A tyrosine on a short helix, flanked by leucines and lying near a run of glutamates, marks this binding site on an endonuclease from a Caldilineaceae bacterium. A 94-residue minibinder meets the site with its first and third helices and its N-terminal loop. Every structure and binding outcome described here comes from computation, not measurement.

Target sequence: MTYQMQVQLSKGEEAERQLDHHFADRFLIAPATRLEQRQGIDRIFTKRDTSRNYTIEYKTDWTAGRTGNAFIETVSVDSMNVLGWVYTSLAQWLIYFVPARQQLFIVRVETVRARVEEWIERFGPEKAIPNDGYFTWGVPVPLAEFEKCCQKIEQIA

Starting binder: EEEDEEFNFREAFRNQVEILKRFIEFRRKKAEKEKDPKKRKRLLRLAKALEKLAKKILKAIDNYPEDEDFSDDIRSKIQKLVLQLRRLRRRLRR

Each step mutates the reference, the best binder so far, which at first is the starting design.

## Step 1: Positions 15 and 19

Mutating Asn15 to Arg and Ile19 to Asp makes predicted affinity fall, so the reference stays. In helix 1, Arg15 gains a salt bridge to target Glu110, but Asp19 loses isoleucine's contact with that glutamate, touching only target Arg113. Binder Arg86 also loses its hydrogen bond to target Tyr87. A carboxylate near Glu110 may cost more than the new bridge returns.

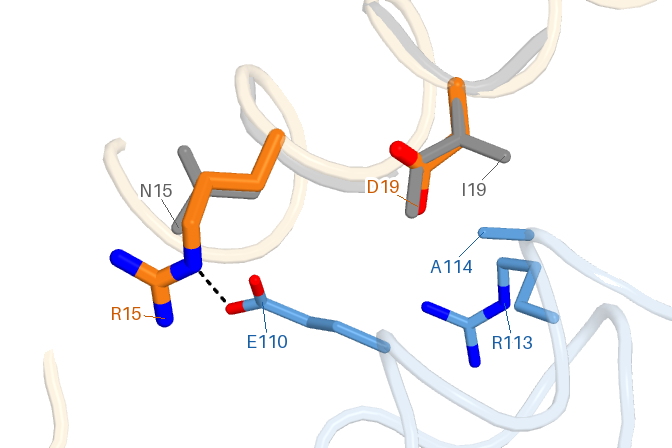
Ile19 to Asp and Asn15 to Arg, with old side chains gray, new ones orange, and target Glu110, Arg113 and Ala114 blue. In every panel, a dashed line is a polar contact in that particular model; the discussion ignores those that don't recur across predictions.

## Step 2: Positions 9 and 30

With Phe9 to Asn and Lys30 to Asn, computed binding goes down sharply. In the reference these hold opposite ends of helix 1: Phe9 rests against target Leu35, Glu36, Gln39 and Leu90, and Lys30 pairs with target Glu121. The variant cannot be placed reliably, but small, neutral asparagine probably replaces neither the ring nor the charge.

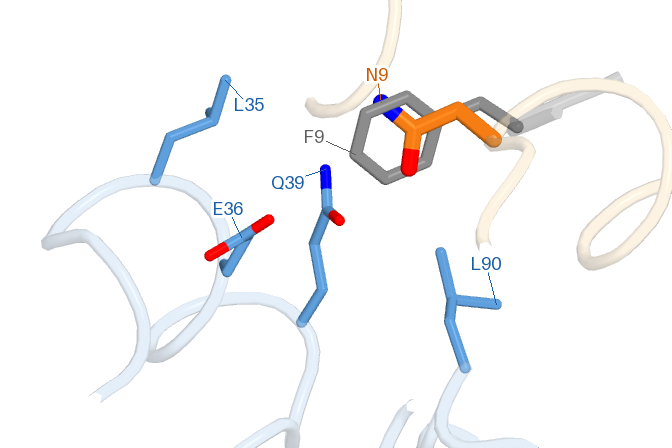
Phe9 to Asn beside target Leu35, Glu36, Gln39 and Leu90.

## Step 3: Positions 23 and 89

Phe23 to Asn and Arg89 to Ser bring a large fall in predicted affinity. Phe23, in helix 1, covers target Ala114, Val116 and Glu117, while Arg89, in helix 3, lies along target Ile120 and bridges to Glu117 and Glu126. No dependable complex emerges; the short replacements presumably leave this shared patch uncovered.

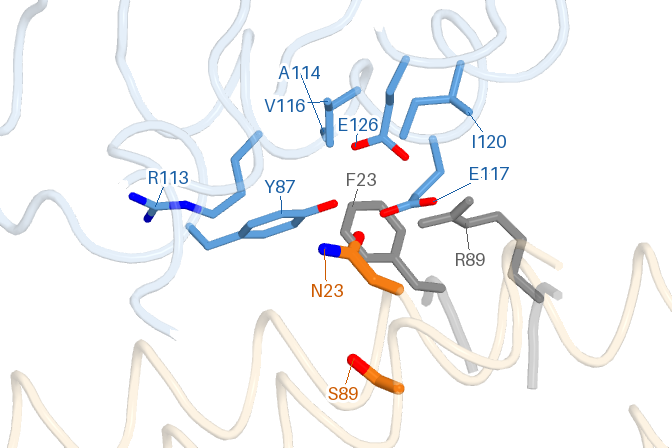
Phe23 to Asn and Arg89 to Ser near target Ala114, Val116, Glu117, Ile120 and Glu126.

## Step 4: Positions 79 and 86

Changing Gln79 to Glu and Arg86 to His sends computed binding far down. Glu79 still touches target Leu83 but lacks the amide that donated a hydrogen bond to the backbone of target Asn81. Farther along helix 3, His86 keeps its hydrogen bond and packing with target Tyr87 but loses the salt bridge to Glu126. Either loss could contribute.

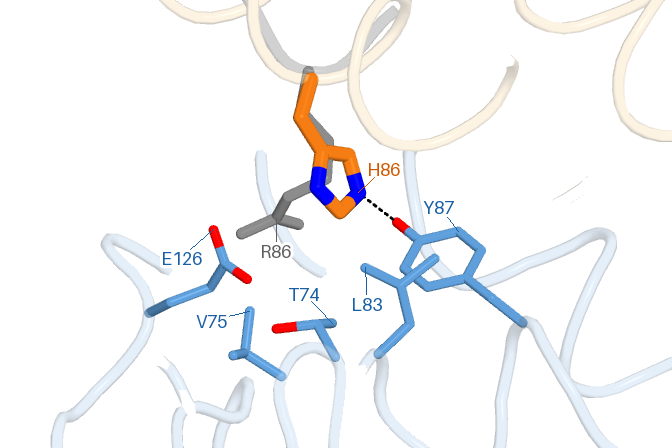
Arg86 to His with target Leu83, Tyr87 and Glu126.

## Step 5: Positions 72 and 75

After Asp72 to Asn and Arg75 to Lys, both in helix 3, predicted affinity falls. Lysine preserves the hydrogen bond to the backbone of target Arg38, whereas neutral Asn72 gives up the salt bridge to its side chain. The missing charge pair is the likelier cause.

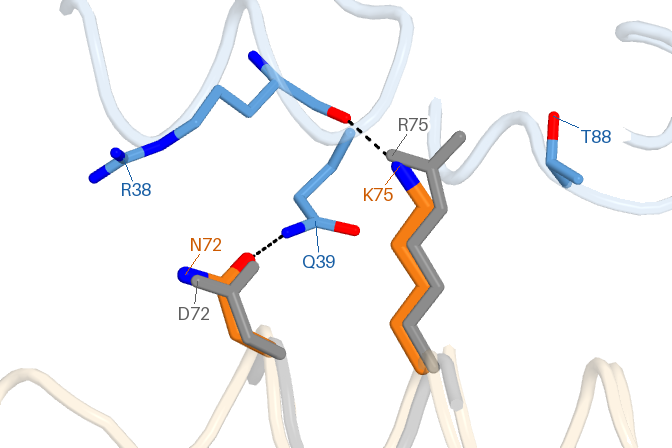
Arg75 to Lys and Asp72 to Asn near target Arg38, Gln39 and Thr88.

## Step 6: Positions 79 and 93

Gln79 to Phe and Arg93 to Tyr take computed binding down. The binder adopts a different orientation, with Phe79 against target Val75, Asn81 and Leu83, and the added packing apparently fails to repay glutamine's lost hydrogen bond. Position 93, in the binder's tail, makes no lasting contact in either form.

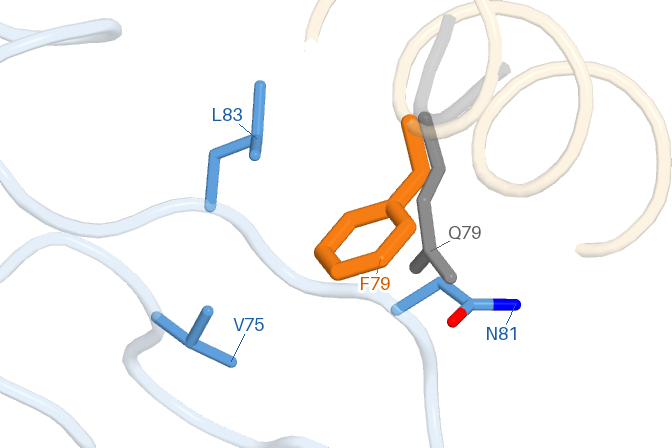
Gln79 to Phe by target Val75, Asn81 and Leu83, with the old binder overlaid on the new pose.

## Step 7: Positions 3 and 7

The loop mutations Glu3 to Asp and Phe7 to Trp cause predicted affinity to fall. Tryptophan keeps phenylalanine's contacts with target Ile41 and Thr55, adds Glu36 and Leu90, and hydrogen-bonds to the Leu90 backbone. Position 3, previously free, now grazes target Tyr54. These richer contacts do not explain the decline.

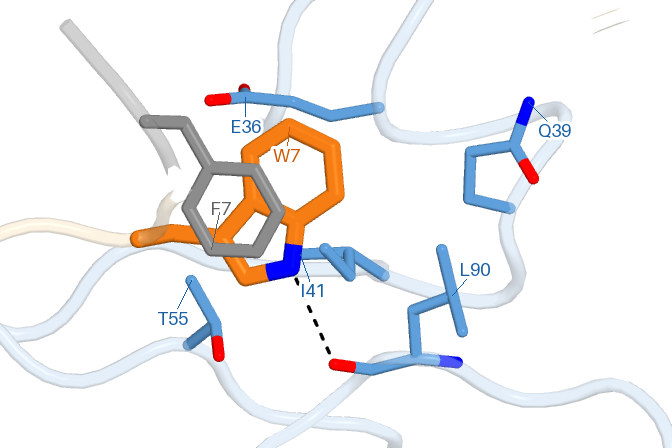
Phe7 to Trp among target Glu36, Ile41, Thr55 and Leu90.

## Step 8: Positions 12 and 82

When Ala12 to Val joins Val82 to Ser, computed binding goes down steeply. In the reference, Ala12 of helix 1 meets target Leu90, and Val82 of helix 3 meets target Leu83 and Tyr87. The variant's placement is uncertain, but valine may crowd the first contact while polar serine weakens the second.

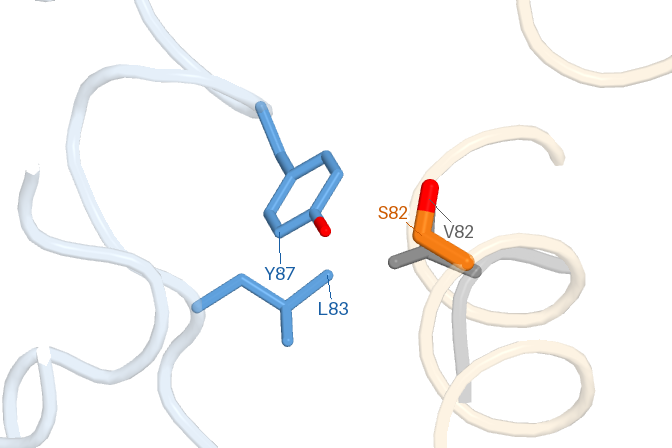
Val82 to Ser beside target Leu83 and Tyr87.

## Step 9: Positions 19 and 85

With Ile19 to Thr and Leu85 to Ile, predicted affinity rises, and this variant becomes the reference. Threonine, compact and uncharged, keeps contact with target Arg113 and trades Glu110 for Ala114. Position 85 in helix 3 has no steady partner before or after. Elsewhere, binder Glu3 gains a salt bridge to target Arg108, Phe7 reaches target Gln92, and Phe23 reaches target Tyr87. The binder may seat better, though neither mutation can be credited alone.

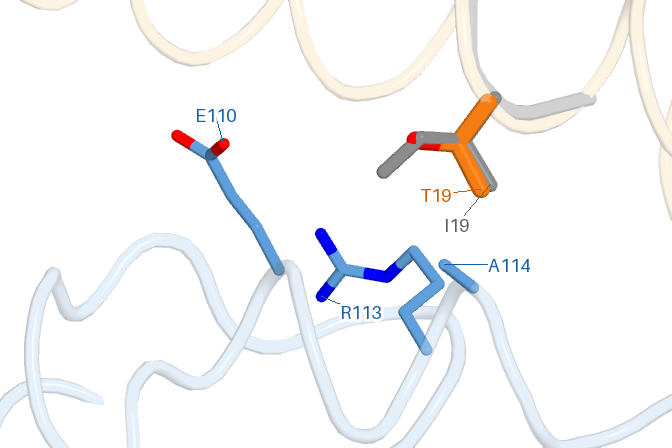
Ile19 to Thr with target Glu110, Arg113 and Ala114.

## Step 10: Positions 1 and 82

Glu1 to Ser and Val82 to Ala make computed binding go down sharply. Position 1 loses its backbone hydrogen bond to target Tyr54, and the Glu3 bridge to target Arg108 disappears. Alanine leaves target Tyr87 and only brushes Leu83, suggesting that it is too small to fill valine's place.

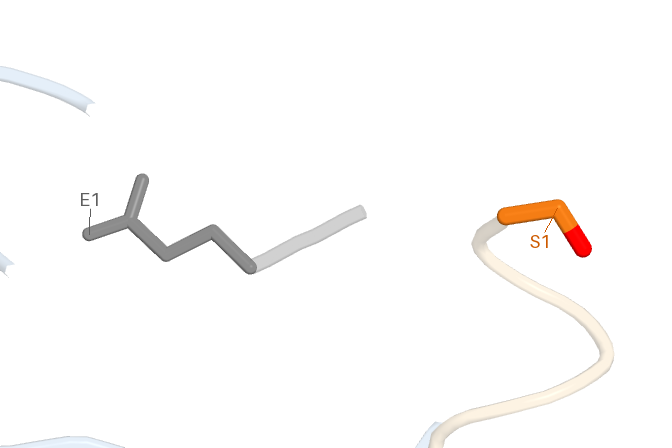
Glu1 to Ser, with the old binder overlaid on the new pose and no target residue near enough to draw.

## Step 11: Positions 71 and 72

Ser71 to Gln and Asp72 to Glu leave predicted affinity about level, so neither is kept. Position 71 still only skims target Leu35 and Gln39, and Glu72 maintains the salt bridge to target Arg38. Together with step 5, this suggests that charge matters more here than length.

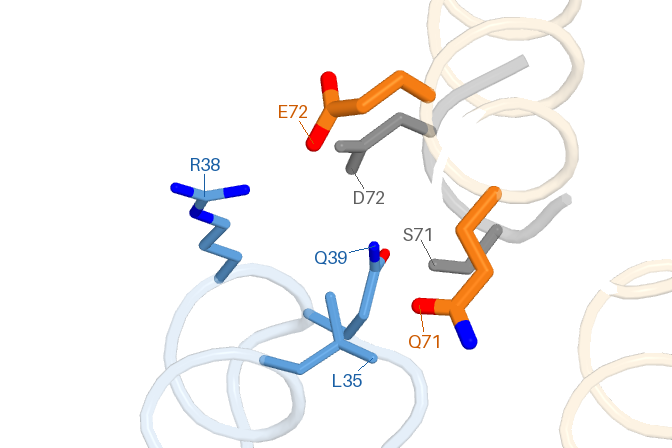
Asp72 to Glu and Ser71 to Gln near target Leu35, Arg38 and Gln39.

## Step 12: Positions 27 and 82

On mutating Arg27 to Val and Val82 to Ile, predicted affinity falls a long way. No trustworthy arrangement is found. Valine cannot reproduce the salt bridges from Arg27, in helix 1, to target Glu117 and Glu121, and isoleucine may be too bulky against target Leu83 and Tyr87.

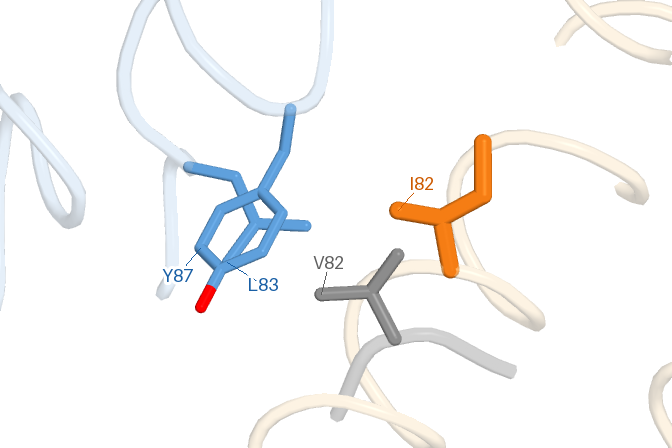
Val82 to Ile by target Leu83 and Tyr87, with the variant overlaid on the earlier pose.

## Step 13: Positions 2 and 3

After Glu2 to Tyr and Glu3 to Arg, computed binding is essentially unchanged, and the reference stands. Glu2 made only glancing contacts, while Glu3 paired with target Arg108; neither replacement holds on to the target. That loop salt bridge therefore seems dispensable.

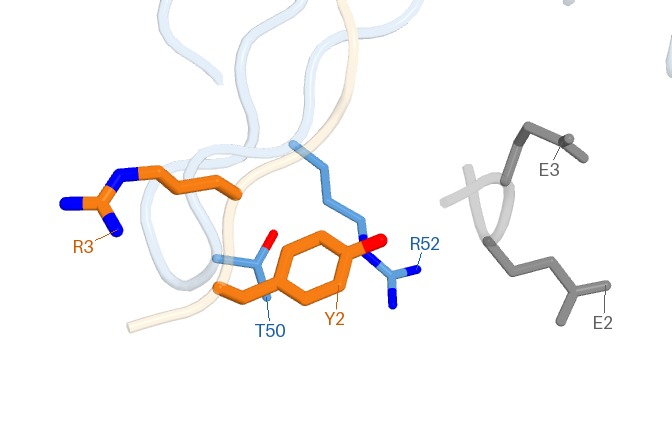
Glu3 to Arg and Glu2 to Tyr near target Thr50 and Arg52, with the old binder overlaid on the new pose.

## Step 14: Positions 3 and 86

Glu3 to Asp with Arg86 to Asn produces a steep fall in predicted affinity. Asp3 loses target Arg108, and binder Lys30 stops packing against target Glu121. Asn86 scarcely reaches target Leu83 and Tyr87, giving up both the Tyr87 hydrogen bond and the Glu126 salt bridge. Since step 13 tolerates losing Arg108, position 86 is the stronger suspect.

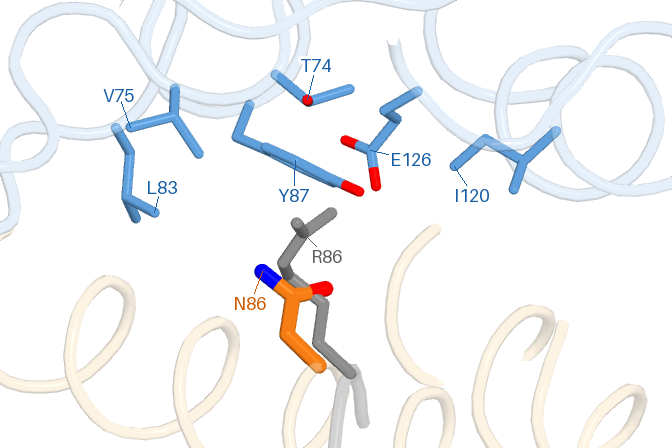
Arg86 to Asn with target Leu83, Tyr87, Ile120 and Glu126.

## Step 15: Positions 78 and 83

Mutating binder Ile78 to Val and Leu83 to Arg sends computed binding up, and both enter the reference. Position 78 stays out of steady contact. Where the old leucine hardly met the target's own Leu83, arginine extends from helix 3 to lie against it and hydrogen-bond to the backbone of target Asn81. Binder Gln16 also gains target Leu90. Arginine's reach and donor groups plausibly explain the gain.

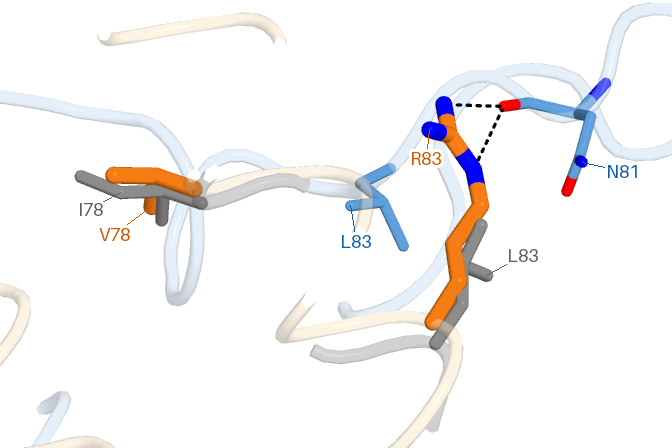
Binder Leu83 to Arg and Ile78 to Val with target Asn81 and Leu83.

## Step 16: Positions 1 and 27

Glu1 to Asn and Arg27 to Tyr make predicted affinity rise, giving a new reference. Position 1 remains marginal near target Tyr54. Tyr27 exchanges the salt bridges to target Glu117 and Glu121 for a hydrogen bond and packing with Glu117, while binder Phe26 and Lys30 lose packing against Glu121. A ring with a polar tip may suit this spot, although the contacts alone do not make the advantage clear.

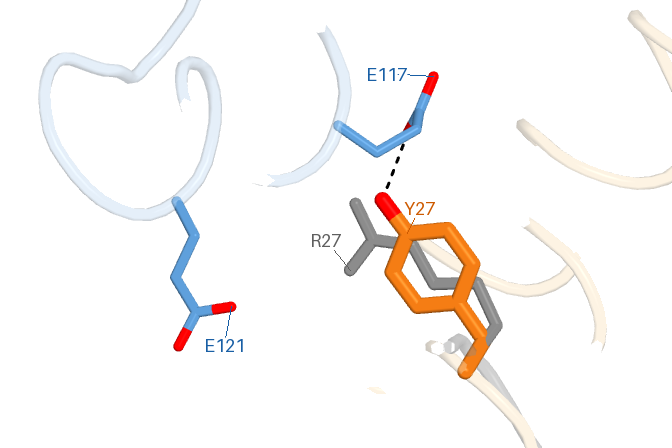
Arg27 to Tyr beside target Glu117 and Glu121.

## Step 17: Positions 23 and 27

With Phe23 to Asn and Tyr27 to Leu, computed binding goes far down. Phe23 spanned target Tyr87, Arg113, Ala114, Val116 and Glu117; asparagine hydrogen-bonds to the backbone at Arg113 and Glu117 but packs only against Glu117. Leu27 loses tyrosine's hydrogen bond. The binder shifts, pulling Phe7 from target Gln92 and Gln79 from target Leu83 and Thr88. New polar bonds appear to be poor compensation for broad aromatic packing.

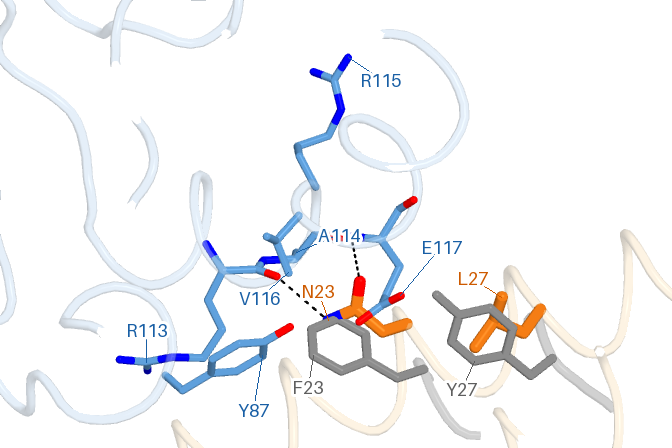
Phe23 to Asn and Tyr27 to Leu near target Tyr87, Arg113, Ala114, Val116 and Glu117.

## Step 18: Positions 23 and 75

Following Phe23 to Leu and Arg75 to Gln, predicted affinity falls sharply. The variant has no well-defined position on the target. Because Arg75 only grazes target Arg38 and Gln39 in the reference, the lost ring is the likelier cause, implying that hydrophobicity alone is insufficient at position 23.

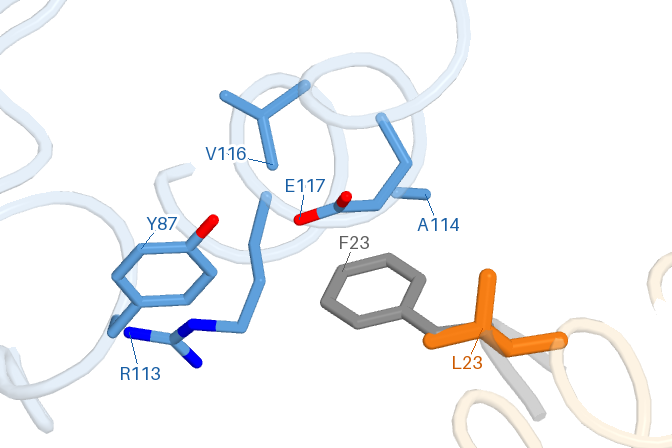
Phe23 to Leu by target Tyr87, Arg113, Ala114, Val116 and Glu117, with the variant overlaid on the earlier pose.

## What the target wants

The best design is the reference from step 16, with predicted affinity far above the start. It carries Glu1 to Asn, Ile19 to Thr, Arg27 to Tyr, Ile78 to Val, Leu83 to Arg and Leu85 to Ile.

Final binder: NEEDEEFNFREAFRNQVETLKRFIEFYRKKAEKEKDPKKRKRLLRLAKALEKLAKKILKAIDNYPEDEDFSDDIRSKVQKLVRQIRRLRRRLRR

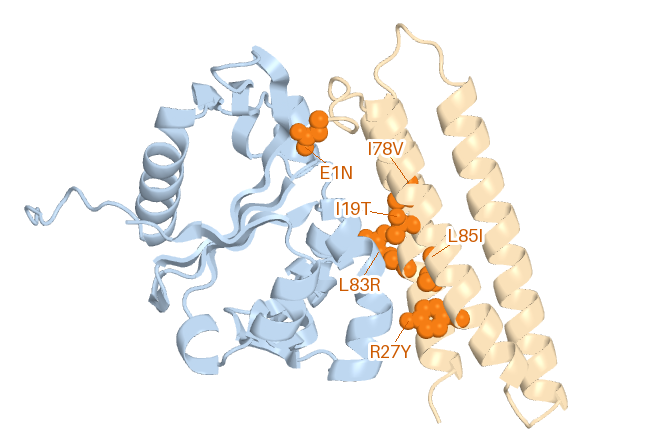
The final complex, with the target pale blue, the binder pale orange and side chains that differ from the start as orange spheres.

Because mutations come in pairs, individual preferences remain inferences. Along helix 1 and the preceding loop, the predictions favor nonpolar Phe7, Phe9, Ala12 and Phe13 around target Leu90, with Gln16 bonding to the backbone of target Tyr87. They also favor compact, neutral Thr19, a phenylalanine at 23 between target Tyr87 and Val116, Tyr27 against target Glu117, and Lys30 near target Glu121.

On helix 3, they favor an acid at 72 near target Arg38, glutamine at 79, valine at 82, and long arginines at 83, 86 and 89 that reach the target's Asn81 backbone, Tyr87, Glu117 and Glu126. The changes to avoid, by these predictions, are removing the rings at 9 or 23, enlarging Phe7, resizing Val82, shortening Arg86 or Arg89, and placing acids at 19 or 79.